# Design review: a two-helix minibinder against a Bacillus DUF3168 protein

The target is a DUF3168 domain-containing protein from Bacillus; the sequence below may be only one domain of it.

Target sequence: MRDLHKEIKQALENNQELVQLLGGKRIGRLFFDGDKKSPYITFSEVNNQDGDFVDDEVYTSVLLYQIDIWSKKPIAMQCKKEVDKVMKSLGFTRFSTADLYEPDTGIHHYGMRYRTKIRLYEGE

The site is a patch of strands edged by loops. Its strands offer Leu100, Ala98 and Trp70 as greasy or aromatic surface, Arg29 and Arg113 as positive charge, and Asp68 and Glu102 as negative charge. The loops add Phe31, Asp33 and Asp104.

The binder is a 63-residue minibinder; the replacements below fall on its two helices.

Starting design: NELEEQLDFLEFDLKMYEKGIKRLKKSDSDKDKKELKHAIKRYNAAKKLYERIKKEYEKELAQ

In silico complex, binder last:
Amino acid sequence: MRDLHKEIKQALENNQELVQLLGGKRIGRLFFDGDKKSPYITFSEVNNQDGDFVDDEVYTSVLLYQIDIWSKKPIAMQCKKEVDKVMKSLGFTRFSTADLYEPDTGIHHYGMRYRTKIRLYEGE
Amino acid sequence: NELEEQLDFLEFDLKMYEKGIKRLKKSDSDKDKKELKHAIKRYNAAKKLYERIKKEYEKELAQ
Repeated sequence: MRDLHKEIKQALENNQELVQLLGGKRIGRLFFDGDKKSPYITFSEVNNQDGDFVDDEVYTSVLLYQIDIWSKKPIAMQCKKEVDKVMKSLGFTRFSTADLYEPDTGIHHYGMRYRTKIRLYEGE
Repeated sequence: NELEEQLDFLEFDLKMYEKGIKRLKKSDSDKDKKELKHAIKRYNAAKKLYERIKKEYEKELAQ
């Protein structure tokens, strides 16, 4: 079974436009371990399913990731655009989004879900 | 449906908050004890938002 945790984190951190928008490499898997006054990104594997089979053996996996942008400011389009560029460069397709606002904390939450298929036989 | 998508995202986020809280509870560091307090506050606020949206969704289904 394969994942893309390191690839996603590195690609997001290597996008200079995104890093500038966040005010640093403010990206974590599952959680962000820093102050939360400035915007930050978390990402998580939502699902990892068997894809195609060859001779009754799994040949590919379908991976689903959720990318969340957290911000006290109503910033959306610029950060979303840069995240989308990174995820597309990794072969992902965006299939779902949600914009949320949490009144008790004043936090804007911009969620995006991405799907891709990866080969297993060469890179196990 | 916009409300369904919002609920699906929040359900997943609440699960991630729970995982983070469990990790922080296992730590003895003073830094993580402070972070735990903030994580619980954030979890409770997200859960409150989830319940509010869920009630709105159920109300729409009843119509």

Nothing here was measured: the structures and the binding outcomes alike are computed. The starting design had no pose that could be trusted, so its contacts could not be read. Each mutant was compared with the reference, the best design so far, and became the new reference only if it was predicted to bind better.

## Leu10Lys + Arg52Tyr

Leu10Lys fell on helix 1 and Arg52Tyr on helix 2. Neither old residue had a contact that could be read.

All told, the Leu10Lys + Arg52Tyr mutant was predicted to bind the target more strongly, and it became the reference. Lys10 lay against the target's Leu100, while Tyr52 made no lasting contact. The long aliphatic part of lysine can cover a greasy residue, which may have helped, but the pair was not separated.

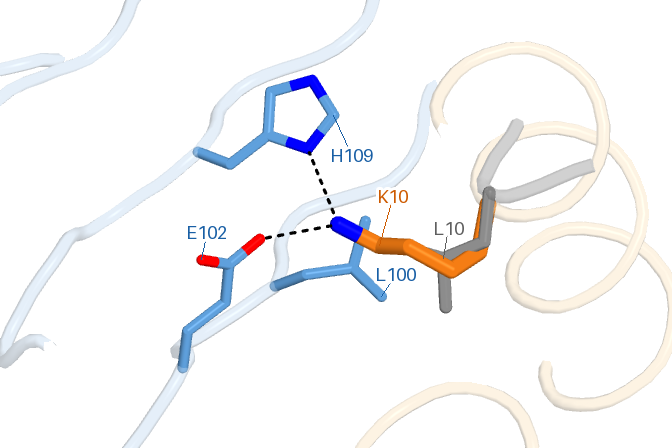
Leu10Lys near target residues Leu100, Glu102 and His109, with the old side chain in gray, the new one in orange and the target's residues in blue. Only one of the repeated predictions is pictured each time, with dashes for its possible hydrogen bonds; the text follows the consensus of the predictions, so the two can differ.

## Arg23His + Arg42Ile + Ala46Arg

In the reference, Arg23 on helix 1 formed a salt bridge with the target's Asp33. On helix 2, Arg42 hydrogen-bonded to Tyr40 and lay against Ile107, and Ala46 only grazed Glu102.

Judged against the reference, Arg23His + Arg42Ile + Ala46Arg was predicted to confer diminished binding, so the reference stood. No trustworthy pose showed the new contacts. Isoleucine cannot replace arginine's charge or hydrogen bonding, a likely part of the loss, though three replacements share it.

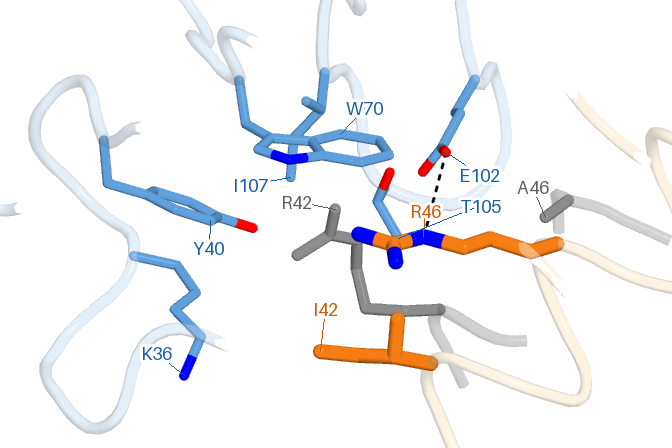
Arg42Ile and Ala46Arg near target residues Lys36, Tyr40, Trp70, Glu102, Thr105 and Ile107.

## Lys19Ala + Ala45Arg

Lys19, on helix 1, had no lasting contact with the target. Ala45, on helix 2, made only slight contact with Glu102, Asp104 and Thr105.

Lys19Ala + Ala45Arg yielded a binder predicted to grip the target far less firmly than the reference, and it was dropped. The pose was too uncertain to show what Arg45 did. Arginine beside acidic residues looks sensible on charge, so the contacts leave this result unexplained.

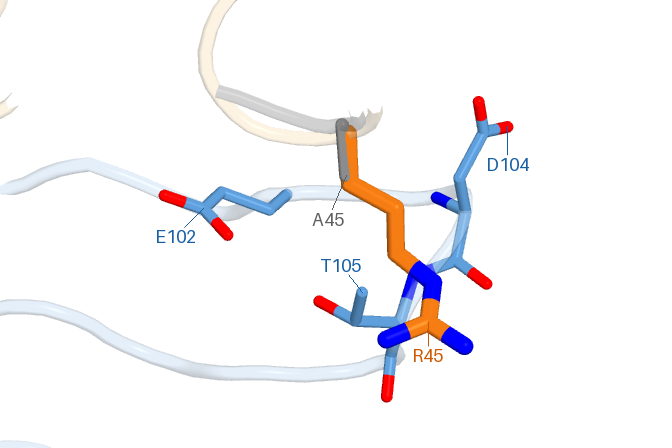
Ala45Arg, laid onto the earlier design's pose, near target residues Glu102, Asp104 and Thr105.

## Lys10Leu + Ala45Arg

This mutant put the starting leucine back at position 10 and again placed arginine at 45. Lys10 had covered Leu100; Ala45 had only skimmed Glu102, Asp104 and Thr105.

Introducing Lys10Leu + Ala45Arg was predicted to raise the binder's affinity by a large margin, and the mutant became the reference. The pose shifted. Leu10 still covered Leu100, while Arg45 lay against Trp70 and formed a salt bridge with Glu102. Phe9 now packed on Leu100 and its backbone hydrogen-bonded to Arg113, which Phe12 also covered. Glu5 lost its hydrogen bond to Ser96, and Asp8 its backbone hydrogen bond and salt bridge to Arg113. Arg45's charge suits Glu102, but the share owed to each replacement is unknown.

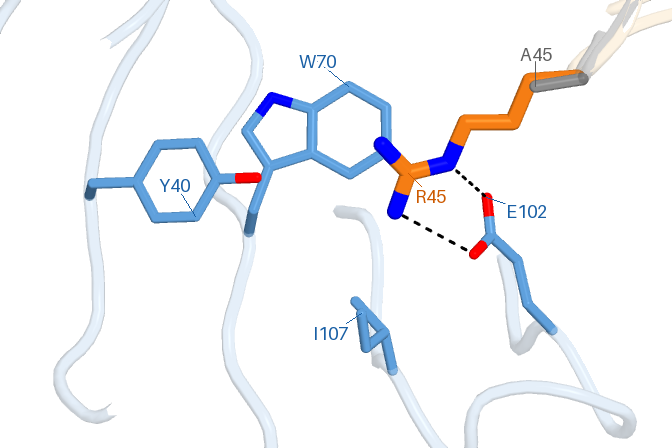
Ala45Arg, with the old binder laid onto the new pose, near target residues Tyr40, Trp70, Glu102 and Ile107.

## Phe12Pro + Arg23Lys

Phe12, on helix 1, packed on the target's Val46 and Arg113. Arg23, on the same helix, had no lasting contact in this pose.

Phe12Pro + Arg23Lys, scored against the target: a predicted loss in affinity, and the reference stayed. Pro12 touched Phe53 instead, Lys23 lightly met Asn47 and Gln49, and Lys19 gained a salt bridge with Asp50. Proline is smaller than phenylalanine and has no aromatic ring, so the lost cover over Val46 and Arg113 may have outweighed these gains.

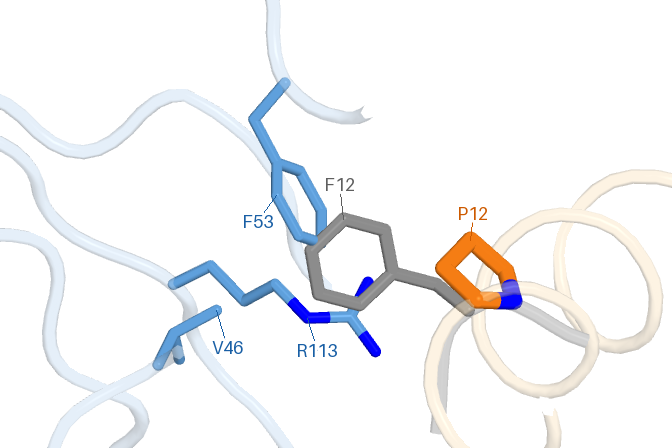
Phe12Pro near target residues Val46, Phe53 and Arg113.

## Phe9Ile + Arg42Lys

Phe9, on helix 1, packed across Gln66, Thr97, Ala98, Leu100, Gly111 and Arg113, and its backbone hydrogen-bonded to Arg113. Arg42, on helix 2, formed a salt bridge with Asp68 and lay against Trp70.

The affinity flag for Phe9Ile + Arg42Lys was predicted to be down, and far down; the mutant was set aside. No reliable pose remained. Isoleucine stays greasy but is smaller and not aromatic, so it may cover this broad surface less well; the effect of Arg42Lys cannot be told apart.

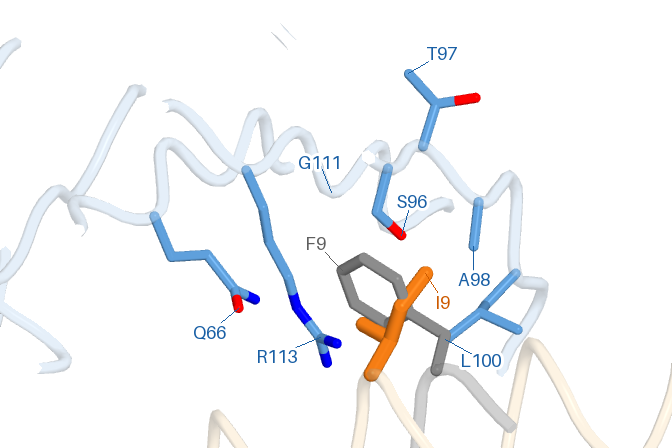
Phe9Ile near target residues Gln66, Ser96, Thr97, Ala98, Leu100, Gly111 and Arg113.

## Gln6Leu + Phe9Glu

Gln6, on helix 1, used its side chain to hydrogen-bond to the backbone of Asp99 and also packed on Leu100. Phe9 held the broad contact just described.

All told, the Gln6Leu + Phe9Glu mutant was predicted to bind the target much more weakly, and the reference was kept. The new contacts could not be read. Leucine cannot make glutamine's hydrogen bond, and a charged glutamate is a poor match for Ala98 and Leu100, even with Arg113 nearby.

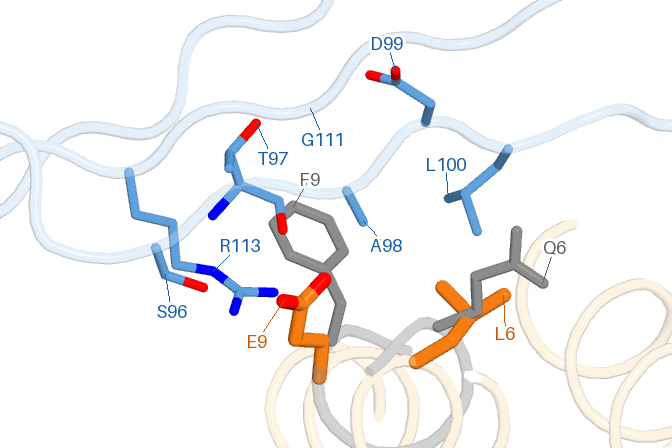
Phe9Glu and Gln6Leu, laid onto the earlier design's pose, near target residues Ser96, Thr97, Ala98, Asp99, Leu100, Gly111 and Arg113.

## Glu35Gln + Arg45Asn

Both positions are on helix 2. Glu35 formed a salt bridge with the target's Arg29 and packed on Leu30; Arg45 paired with Glu102 and lay against Trp70.

Judged against the reference, Glu35Gln + Arg45Asn was predicted to confer greatly diminished binding and was not kept. Gln35 rested on Leu30 and Phe31, and Asn45 just reached Glu102. Arg42 exchanged its salt bridge with Asp68 for a hydrogen bond to Tyr40. Both new side chains are neutral, so lost charge pairing is the likely cause.

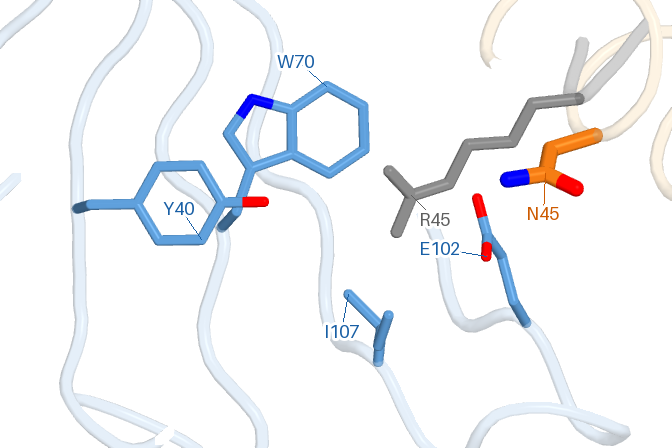
Arg45Asn near target residues Tyr40, Trp70, Glu102 and Ile107.

## Phe9Glu + Leu10Ile

Glutamate returned at position 9, this time beside a replacement of Leu10, which had packed on Leu100. Phe9 still had its wide contact around Leu100 and Arg113.

Phe9Glu + Leu10Ile yielded a binder predicted to grip the target far less firmly than the reference, which remained in place. The pose was a different one: Glu9 formed a salt bridge with Arg119, and Ile10 packed on that same arginine. Glutamate found a positive partner, but probably at the cost of the greasy contact with Leu100.

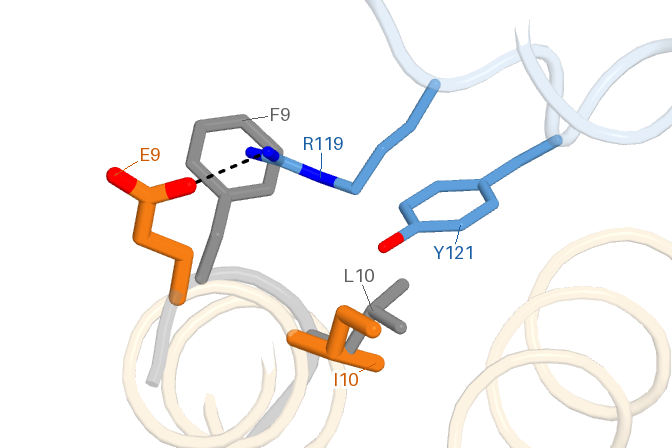
Phe9Glu and Leu10Ile, with the old binder laid onto the new pose, near target residues Arg119 and Tyr121.

## Arg45Tyr + Leu49Gly

On helix 2, Arg45 held Glu102 by a salt bridge and covered Trp70, while Leu49 packed on Leu100 and Glu102.

Introducing Arg45Tyr + Leu49Gly was predicted to lower the binder's affinity sharply, so neither replacement was carried forward. The pose was not dependable. Tyrosine has no positive charge for Glu102, and glycine has no side chain to cover Leu100; either could have contributed.

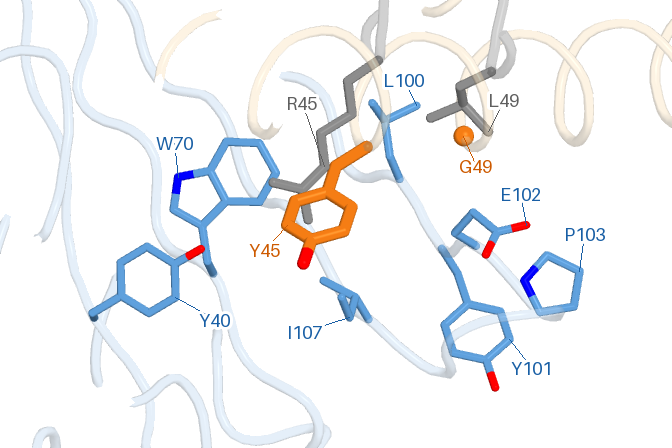
Arg45Tyr and Leu49Gly near target residues Tyr40, Trp70, Leu100, Tyr101, Glu102, Pro103 and Ile107.

## Gln6His + Glu35Arg

Gln6 hydrogen-bonded to the backbone of Asp99 and touched Leu100. Glu35 paired with Arg29 and packed on Leu30.

Gln6His + Glu35Arg, scored against the target: a large predicted loss in affinity, with the reference unchanged. No contacts could be assigned with confidence. Arg35 would bring positive charge towards the target's positive Arg29, a plausible source of repulsion, while the part played by His6 is unclear.

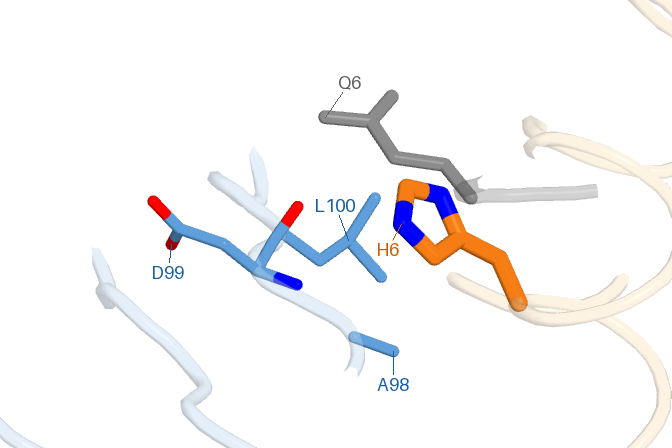
Gln6His near target residues Ala98, Asp99 and Leu100.

## Gln6Val + Met16Val

Both replacements were on helix 1. Gln6 bonded to the backbone of Asp99 and packed on Leu100; Met16 packed on Val46.

The affinity flag for Gln6Val + Met16Val was predicted to be well down, and the mutant was discarded. Its interface could not be modelled with confidence. Valine's side chain cannot hydrogen-bond to Asp99, and it is smaller than methionine, so both sites may have lost something.

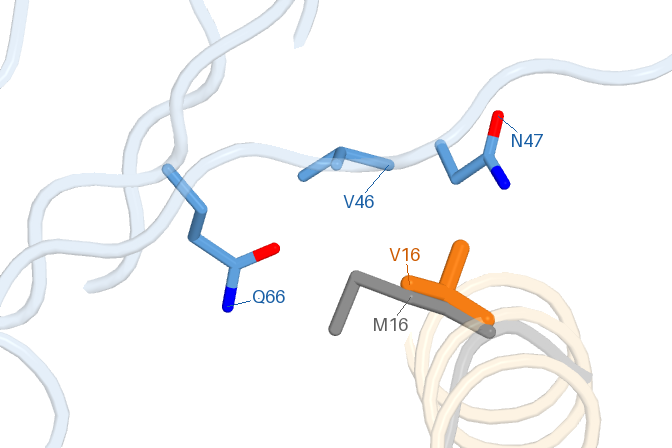
Met16Val, laid onto the earlier design's pose, near target residues Val46, Asn47 and Gln66.

## Arg45Lys + Lys48Arg

These helix 2 replacements exchanged one positive residue for another. Arg45 paired with Glu102 and covered Trp70; Lys48 formed a salt bridge with Asp104.

All told, the Arg45Lys + Lys48Arg mutant was predicted to bind the target much more weakly, and the reference held. The pose was unreliable. Positive charge was kept at both positions, so charge alone does not explain the drop, and the contacts offer no clear reason.

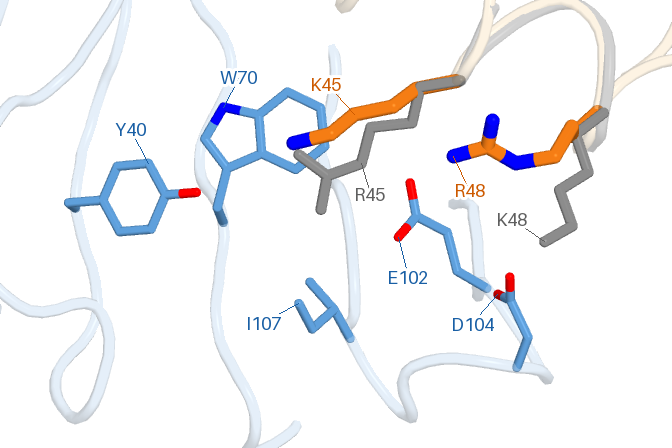
Arg45Lys and Lys48Arg, laid onto the earlier design's pose, near target residues Tyr40, Trp70, Glu102, Asp104 and Ile107.

## Phe12Arg + Asp13Pro

On helix 1, Phe12 packed on Val46 and Arg113. Asp13 hydrogen-bonded to Gln66 and formed a salt bridge with Arg113.

Judged against the reference, Phe12Arg + Asp13Pro was predicted to confer far poorer binding, and it went no further. No firm pose emerged. The pair put a positive residue near Arg113 and removed the negative one that had paired with it, so unfavorable charge is a reasonable explanation.

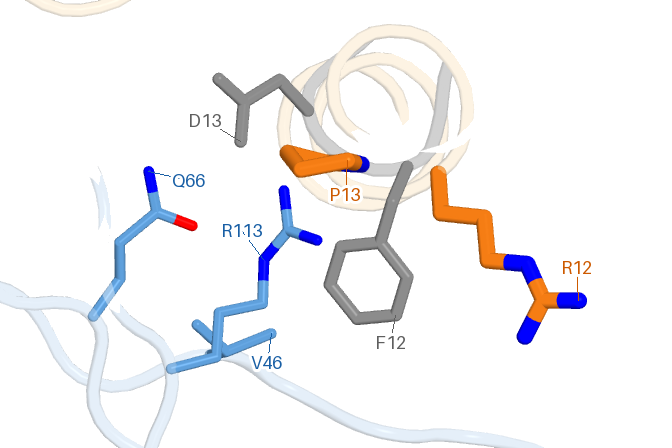
Phe12Arg and Asp13Pro, laid onto the earlier design's pose, near target residues Val46, Gln66 and Arg113.

## His38Val + Lys48Thr

On helix 2, His38 packed on the target's Phe31, and Lys48 formed its salt bridge with Asp104.

His38Val + Lys48Thr yielded a binder predicted to grip the target less firmly than the reference, which was retained. Val38 still covered Phe31, but Thr48 only brushed Asp104. Leu49 gained contact with Tyr101, while Arg42 lost its salt bridge with Asp68 and Arg45 its contact with Trp70. Threonine is uncharged, so the missing pairing with Asp104 probably contributed.

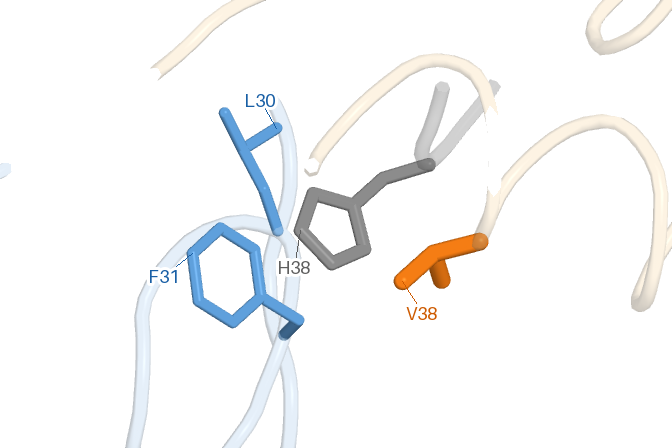
His38Val near target residues Leu30 and Phe31.

## Glu5Asn + Gly20Ile + Lys41Tyr

Glu5 and Gly20 are on helix 1, Lys41 on helix 2. None had a lasting contact with the target in the reference.

Introducing Glu5Asn + Gly20Ile + Lys41Tyr was predicted to raise the binder's affinity, and all three replacements were carried forward. Asn5 used its side chain to hydrogen-bond to the backbone of Thr97, Ile20 grazed Leu30, and Tyr41 found no steady contact. Elsewhere, Met16 reached Gln66, Lys34 formed a salt bridge with Asp33, and Glu35 reached Phe31. Arg42 lost its salt bridge with Asp68, and Arg45 its packing on Trp70 and Glu102. Asn5's new hydrogen bond may have helped, but the three replacements were not separated.

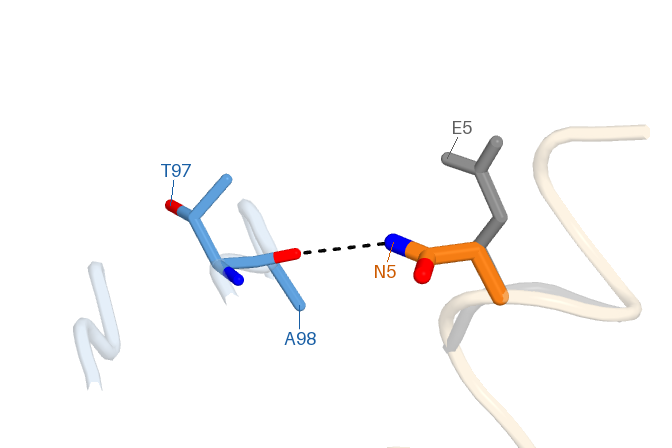
Glu5Asn near target residues Thr97 and Ala98.

## The best design

This last mutant was the best overall, predicted to bind far better than the starting design and with a confidently modelled interface.

Final design: NELENQLDFLEFDLKMYEKIIKRLKKSDSDKDKKELKHAIYRYNRAKKLYEYIKKEYEKELAQ

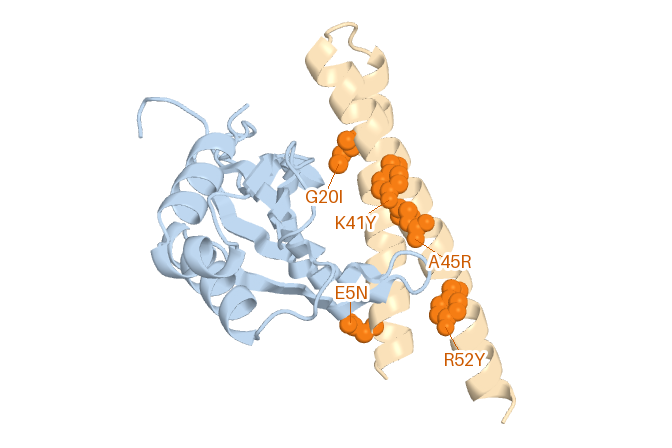
The whole final complex, with the target in pale blue, the binder in pale orange and the side chains that differ from the start as orange spheres.

## What this target wants from a binder

On helix 1, the predictions favor phenylalanine at 9, over Leu100 and its neighbors, and at 12, over Val46 and Arg113. Isoleucine and glutamate at 9, and proline and arginine at 12, all came in losing mutants. Position 6 favors glutamine, which can both bond to the Asp99 backbone and touch Leu100; leucine, histidine and valine all fared far worse there. Leucine at 10, aspartate at 13 and methionine at 16 complete this face, and asparagine at 5 is a promising addition.

On helix 2, the predictions favor charges that oppose the target's: glutamate at 35 for Arg29, arginine at 45 for Glu102 and Asp104, and lysine at 48 for Asp104. Lysine at 34 can also pair with Asp33. Charge is not the whole story, since exchanging arginine and lysine at 45 and 48 together was costly. Arginine at 42, histidine at 38 and leucine at 49 add cover over Trp70, Phe31 and Leu100.

What to avoid is acid or lost bulk at 9, positive charge at 12 or 35, and neutral side chains at 45 or 48. Every one of these lessons comes from replacements made together, so each position's own share remains uncertain. Testing them singly would be the most useful next step.